Nanobody variants against an archaeal initiation factor

The target is the S1 motif domain of translation initiation factor 2 subunit alpha from Saccharolobus islandicus: GEILIATVKQVFDYGSYVTLDEYGGLQAFLPWSEVSSKWVKNIRDVLKENRKVVVKVIRVDRRKGTVDVSLK

The starting nanobody, numbered sequentially like the target: EVQLVESGGGVVQPGGSLRLSCAASGFAVGENHLYWYRQAAGIERELIASIPFHGRTLYVKSVKGRFTISRDNSENTMYLQMNSLRAEDTGLYYCATLIQAAPISPREMHWGQGTLVTVSS

Modelled complex:
Amino acid sequence: GEILIATVKQVFDYGSYVTLDEYGGLQAFLPWSEVSSKWVKNIRDVLKENRKVVVKVIRVDRRKGTVDVSLK
Amino acid sequence: EVQLVESGGGVVQPGGSLRLSCAASGFAVGENHLYWYRQAAGIERELIASIPFHGRTLYVKSVKGRFTISRDNSENTMYLQMNSLRAEDTGLYYCATLIQAAPISPREMHWGQGTLVTVSS
């Protein structure tokens, strides 16, 4: 549930990869379903590379070293 | 080893129904983000539905209300129930998931081989 500042790095139709500014640029994944509470036809209409966004951490898997985040 | 095997495709009349299966091995469907894509001849693959690790399923407008994505964690299988099929639904249907190939590596999209759906009048 932690709220963080992230930088958008890559945007795909299935989601986006971001880096967590407050954690030394740790990479996280933003799923398509977590971009907005409303349906988003094209993620690229909402997210642009190198733009800063405020995200909430929704999953940390320490075994795999993966983090999922949400814009909702 | 990660594998995704689609099945259930076939030939169906407009207005008909099909249920596609995506049998998974090497990862748990209940712990991963899962997707259905389709590809018509001469067109790029199109994301049509998503069932995330947590959160709500999503659909593109062209299939919303007609298709239902689901999963059965005990069978480690994802499904796509396709109702009210139309000629424009014809194509190869792929399931896909994000998988980390090695520790600390970025997750990458892994694909099945596809199952053909033909809606012919």

Every structure and every effect on binding described here comes from computation rather than experiment.

What happens if the binder's Phe53, which rests against target Arg59, is mutated to Glu?

Prediction: Binding is expected to stay about the same, so the starting design remains the template. Glu53 forms a salt bridge with Arg59 but sits near the target's Asp61 and Asp68, where repulsion may cancel the gain.

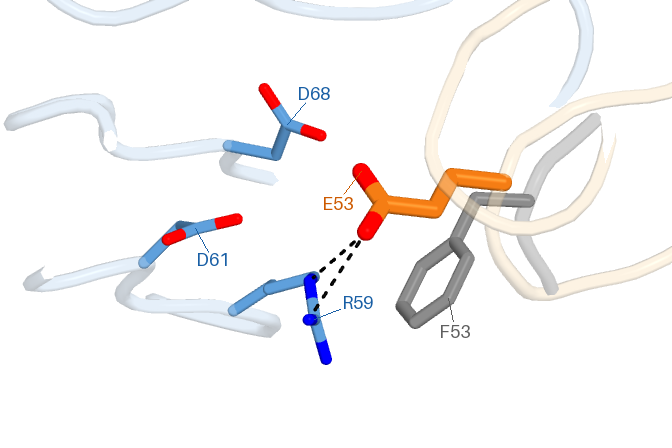
Phe53 to Glu, with the old side chain gray, the new one orange, and target Arg59, Asp61 and Asp68 blue. Dashes in these pictures mark polar contacts in a single prediction; only those that persist from model to model count as bonds in the text.

In the binder's CDR2 loop, Tyr59 hydrogen bonds through its backbone to target Trp39. What does Tyr59 to Ser do?

Prediction: This variant is predicted to bind better and becomes the template. The backbone bond persists, while binder Lys61 now meets Trp39 and binder Phe53 reaches target Asp68. Any benefit seems indirect.

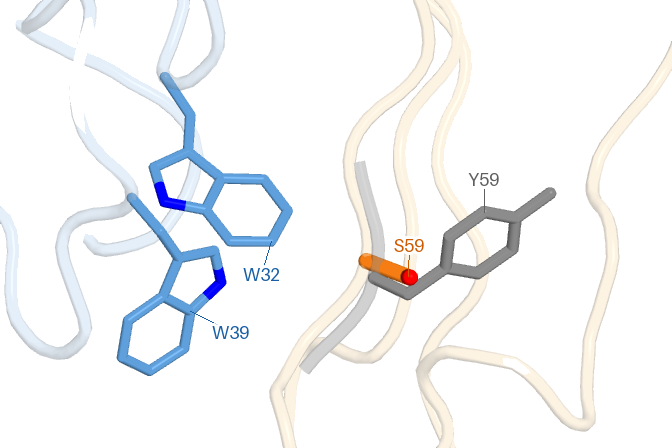
Tyr59 to Ser, near target Trp32 and Trp39.

Binder Tyr35, in CDR1, lies against target Tyr14 and hydrogen bonds to its backbone. How does Tyr35 to Ala fare?

Prediction: It is predicted to bind far worse, and the complex cannot be modelled reliably. Alanine has neither ring nor hydroxyl, so it probably gives up both interactions.

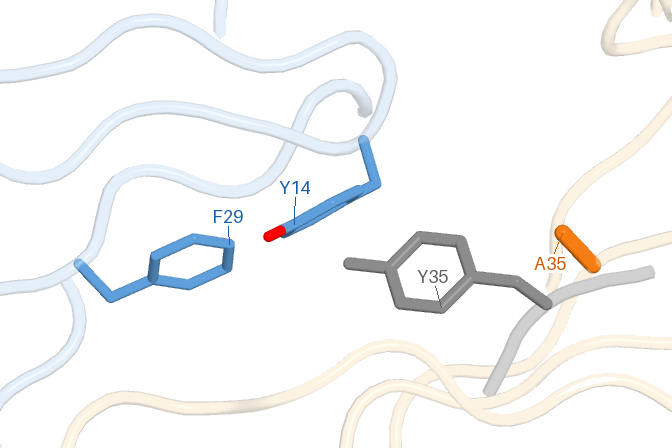
Tyr35 to Ala, with target Tyr14 and Phe29.

In CDR3, binder Arg107 forms a salt bridge with target Asp68 and hydrogen bonds to the backbone of target Val67, while binder Met109 touches target Tyr14. What about Arg107 to Lys with Met109 to Ile?

Prediction: The pair is predicted to bind far worse. Ile109 still touches Tyr14, but Lys107 loses both of those polar links, making it the likelier cause.

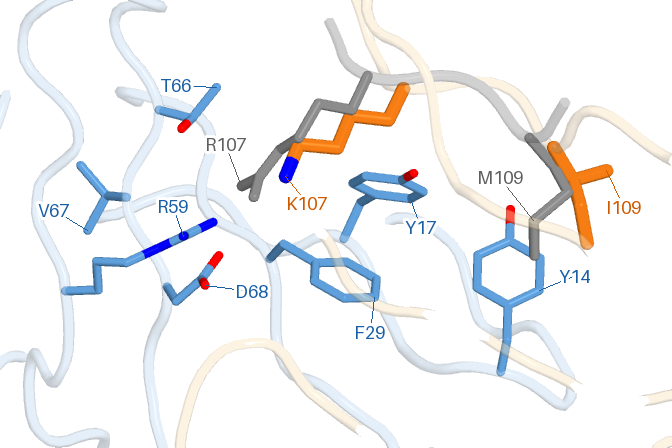
Arg107 to Lys and Met109 to Ile, with target Tyr14, Val67 and Asp68.

And Arg107 to Lys alone, at that same site beside target Val67 and Asp68?

Prediction: Again, predicted binding is far worse. Lysine keeps the bond from its own backbone to target Tyr17, yet engages neither Val67 nor Asp68. Positive charge appears insufficient here: arginine's broad guanidinium group can donate hydrogen bonds to separate partners that lysine's single amine may not span.

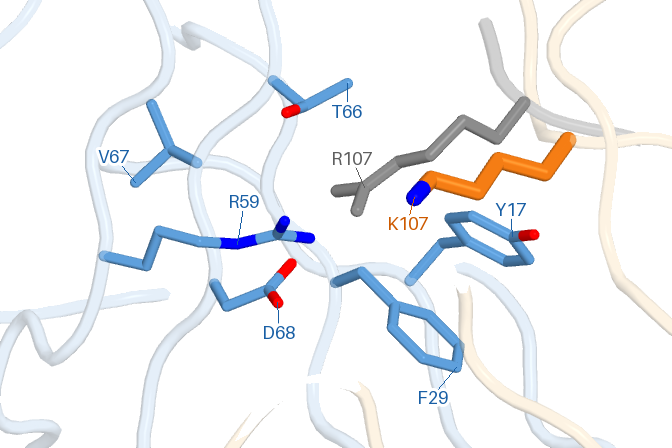
Arg107 to Lys, with target Tyr17, Val67 and Asp68.

Binder Leu58 sits against target Trp32 and Ser33. What if Leu58 to Ala is combined with Arg107 to Pro at the salt bridge?

Prediction: The combination is predicted to bind far worse. Ala58 keeps both neighbors, whereas Pro107 merely leans on target Tyr17. Proline lacks both a charge and a backbone NH, which plausibly explains the missing polar bonds.

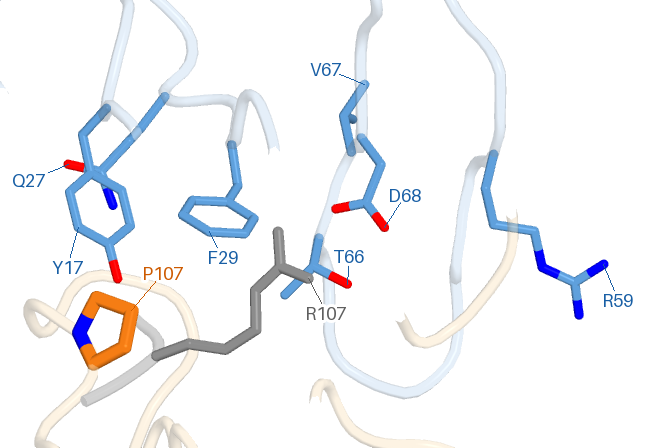
Arg107 to Pro, with target Tyr17, Val67 and Asp68.

Binder Asn32 has no steady partner, and binder His54 hydrogen bonds to target Glu34. What comes of Asn32 to Tyr plus His54 to Tyr?

Prediction: Far worse binding is predicted. Tyr32 reaches target Lys64, and Tyr54 leaves Glu34 for the target's Ile58, Arg59 and Asp68. Binder Glu31 and Gln100 lose their original hydrogen bonds, suggesting that the added bulk displaces neighboring loops.

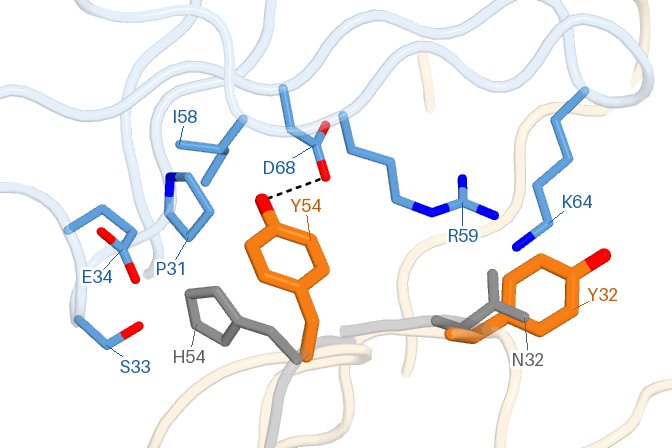
Asn32 to Tyr and His54 to Tyr, with target Glu34, Lys64 and Asp68.

The backbone of binder Ser59 bonds to target Trp39, and binder Leu98 nestles against target Tyr14 and Phe29. Do Ser59 to Phe and Leu98 to Ile change anything?

Prediction: The variant is predicted to bind about as well as the template, which stays. Both positions keep their partners, as might be expected of a backbone bond and a swap between similar hydrophobic residues.

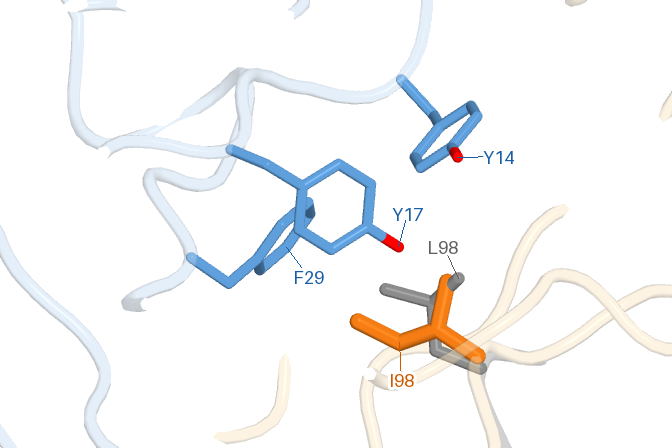
Leu98 to Ile, with target Tyr14, Tyr17 and Phe29.

What does the binder mutation Met109 to Gln do where methionine touches target Tyr14?

Prediction: It is predicted to bind worse. Gln109 still reaches the ring, but a polar amide is probably a poorer match for that surface than a hydrophobic chain.

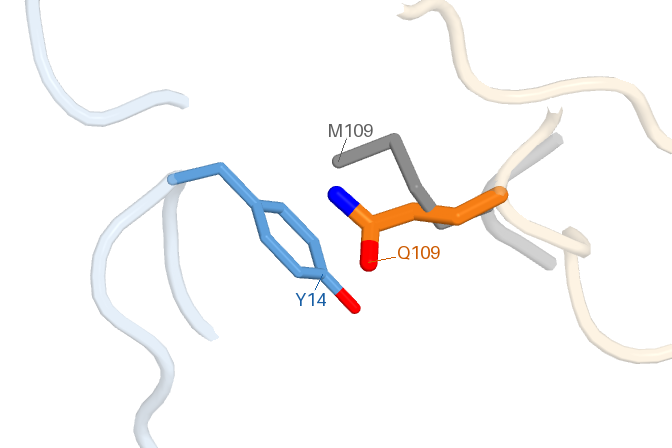
Met109 to Gln, beside target Tyr14.

Binder Arg56 lies near another positive charge, target Lys72. How does Arg56 to Ser fare alongside Arg107 to Lys, opposite target Asp68?

Prediction: This variant is predicted to bind far worse, with no dependable model of the complex. Lys107 was damaging alone, so the result says little about Ser56.

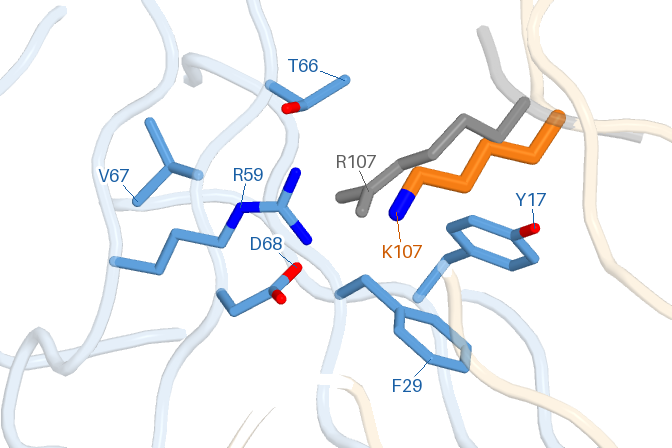
Arg107 to Lys, with target Thr66, Val67 and Asp68.

Binder Ile104 pairs backbone to backbone with target Lys64. What follows from Ile104 to Glu together with Arg107 to Phe at the salt bridge?

Prediction: Computed binding is far worse, and the nanobody's placement is too uncertain to read contacts from. Phenylalanine cannot supply arginine's polar bonds, a likely cause, though Glu104 may contribute.

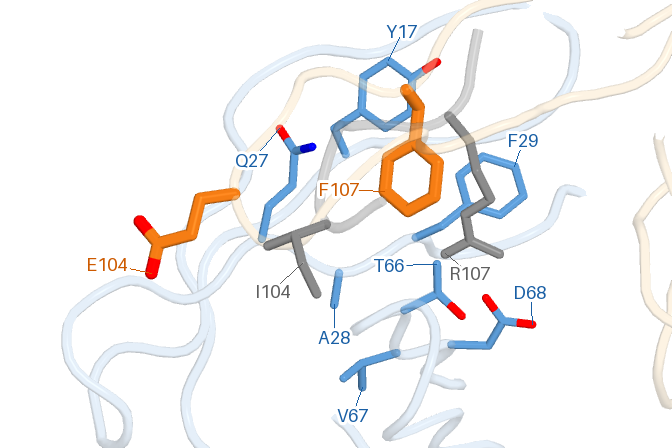
Ile104 to Glu and Arg107 to Phe, with target Tyr17, Phe29 and Asp68.

Suppose two binder side chains shrink: Leu58 to Ala against target Trp32 and Ser33, and Ile104 to Gly at the backbone bond with target Lys64. What then?

Prediction: Together they are predicted to bind better, and both enter the template. Those contacts all survive, and binder Arg107 gains one with target Phe29. The larger side chains seem unnecessary, but the contacts do not reveal which mutation helps.

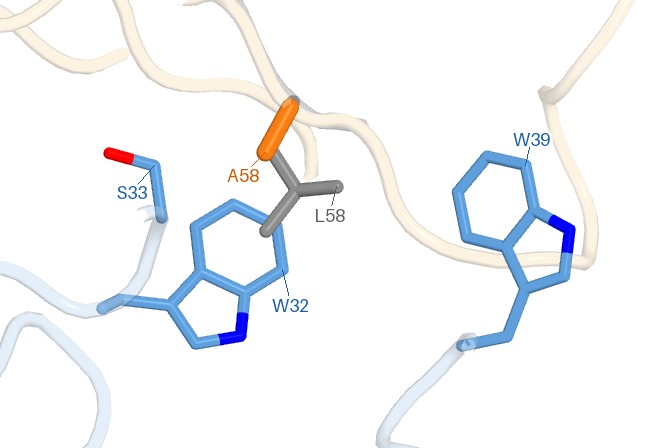
Leu58 to Ala, with target Trp32, Ser33 and Trp39.

Binder Ser59 now only grazes target Trp32 and Trp39, while binder Met109 still meets target Tyr14. What about Ser59 to Tyr with Met109 to Leu?

Prediction: Better binding is predicted, and both mutations are carried forward. Tyr59 just brushes Trp32, Leu109 lies against Tyr14, and binder Pro52 picks up target Ser33. Leucine may fit the ring well while being less flexible than methionine, although its effect is not isolated.

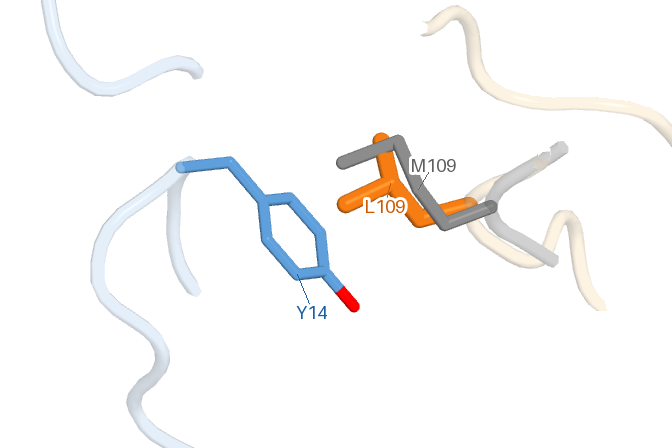
Met109 to Leu, beside target Tyr14.

Binder His54 both touches and hydrogen bonds to target Glu34. How does His54 to Leu compare?

Prediction: The leucine variant is predicted to bind far worse. It hardly reaches target Glu34 or Ile58, and nearby binder Arg56 loses its backbone bond to target Ser33. Histidine's polar ring probably helps hold CDR2 against this short helix.

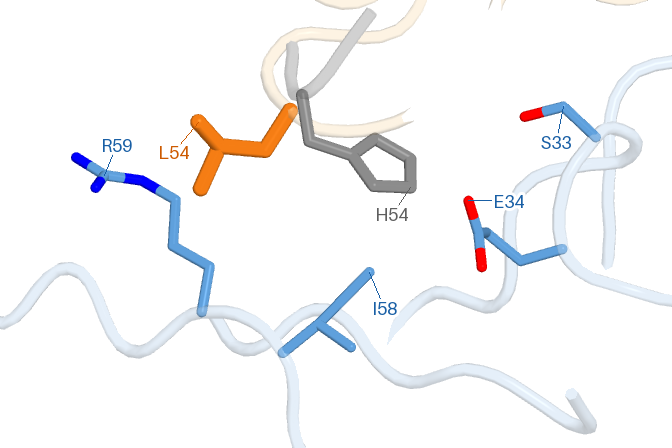
His54 to Leu, with target Ser33, Glu34 and Ile58.

Binder Phe53 covers target Ile58 and Arg59, and binder Leu98 contacts target Tyr14 and Phe29. What is the effect of Phe53 to Leu plus Leu98 to Ile?

Prediction: Binding is expected to be far worse. Ile98 keeps its partners, but Leu53 retains only Arg59, and binder His54 lets go of target Glu34. A shift in CDR2 may be responsible, though the mutations are not separated and the starting design tolerated Glu53.

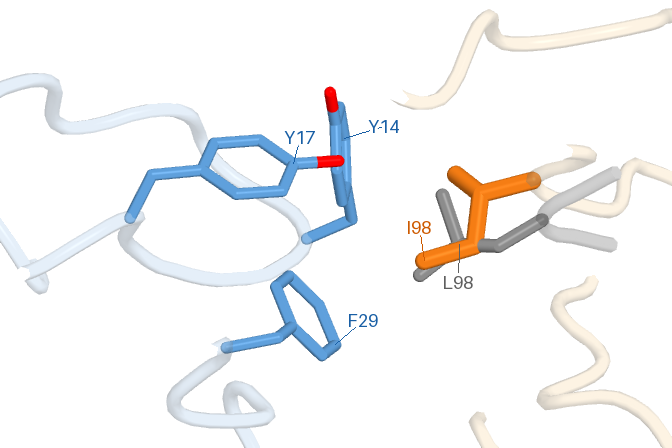
Leu98 to Ile, with target Tyr14 and Phe29.

Binder Tyr59 skims target Trp32, and binder Gly104 holds the backbone bond to target Lys64. Where do Tyr59 to Gly and Gly104 to Thr lead?

Prediction: The result is predicted to bind far worse. Gly59 remains peripheral, Thr104 has no stable contact, and binder His54 and Arg56 lose hydrogen bonds. Adding or removing glycine alters backbone freedom, so either mutation could reshape its loop.

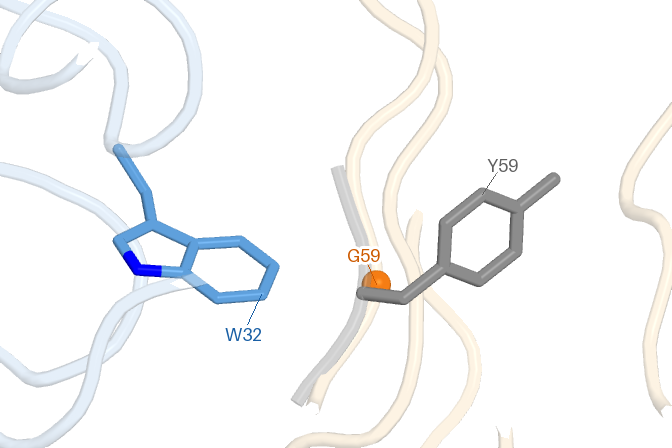
Tyr59 to Gly, near target Trp32.

Binder Arg56 now forms a salt bridge with target Glu34, still close to target Lys72. What if Arg56 to Asp accompanies Arg107 to Pro, opposite target Asp68?

Prediction: This pair is predicted to bind far worse. Asp56 gains a salt bridge with Lys72 but faces a like charge in Glu34. Pro107 again gives up arginine's polar bonds, probably the larger cost.

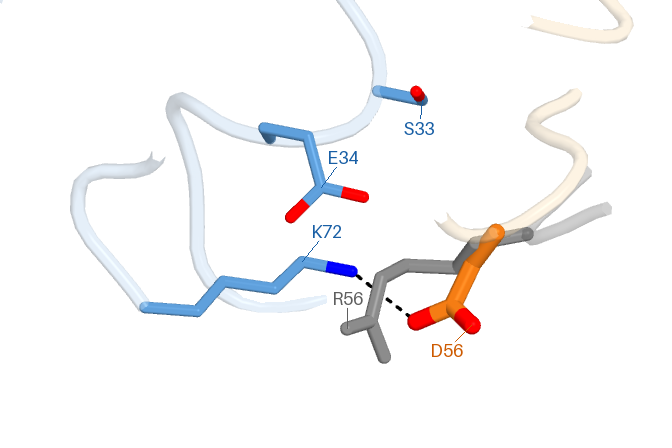
Arg56 to Asp, with target Ser33, Glu34 and Lys72.

The best design overall carries Leu58 to Ala, Ile104 to Gly and Met109 to Leu, with position 59 back at Tyr. It is predicted to bind far better than the start, with moderate confidence in the modelled interface.

Its sequence: EVQLVESGGGVVQPGGSLRLSCAASGFAVGENHLYWYRQAAGIERELIASIPFHGRTAYVKSVKGRFTISRDNSENTMYLQMNSLRAEDTGLYYCATLIQAAPGSPRELHWGQGTLVTVSS

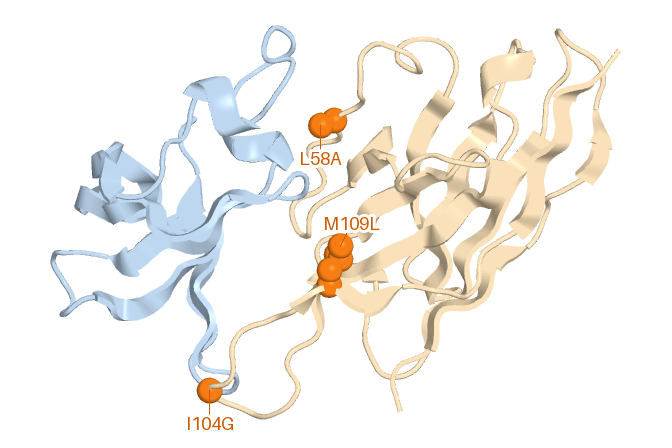
The final complex, with the target pale blue, the binder pale orange, and side chains that differ from the start as orange spheres.

Against this target, the predictions favor a binder with three polar anchors: Arg107 for target Asp68 and the Val67 backbone, Tyr35 for target Tyr14, and His54 for target Glu34. A single mutation at each sharply weakens predicted binding. Around them, the favored binder residues are hydrophobic: Leu98 and Leu109 against target Tyr14, and probably Phe53 over target Ile58 and Arg59. Small residues suffice at binder positions 58 and 104, while position 59 shows no consistent preference.

The predictions argue against treating lysine as a substitute for the binder's Arg107, placing polar glutamine at 109, or putting tyrosines at both 32 and 54. In these variants, new contacts do not make up for a lost anchor.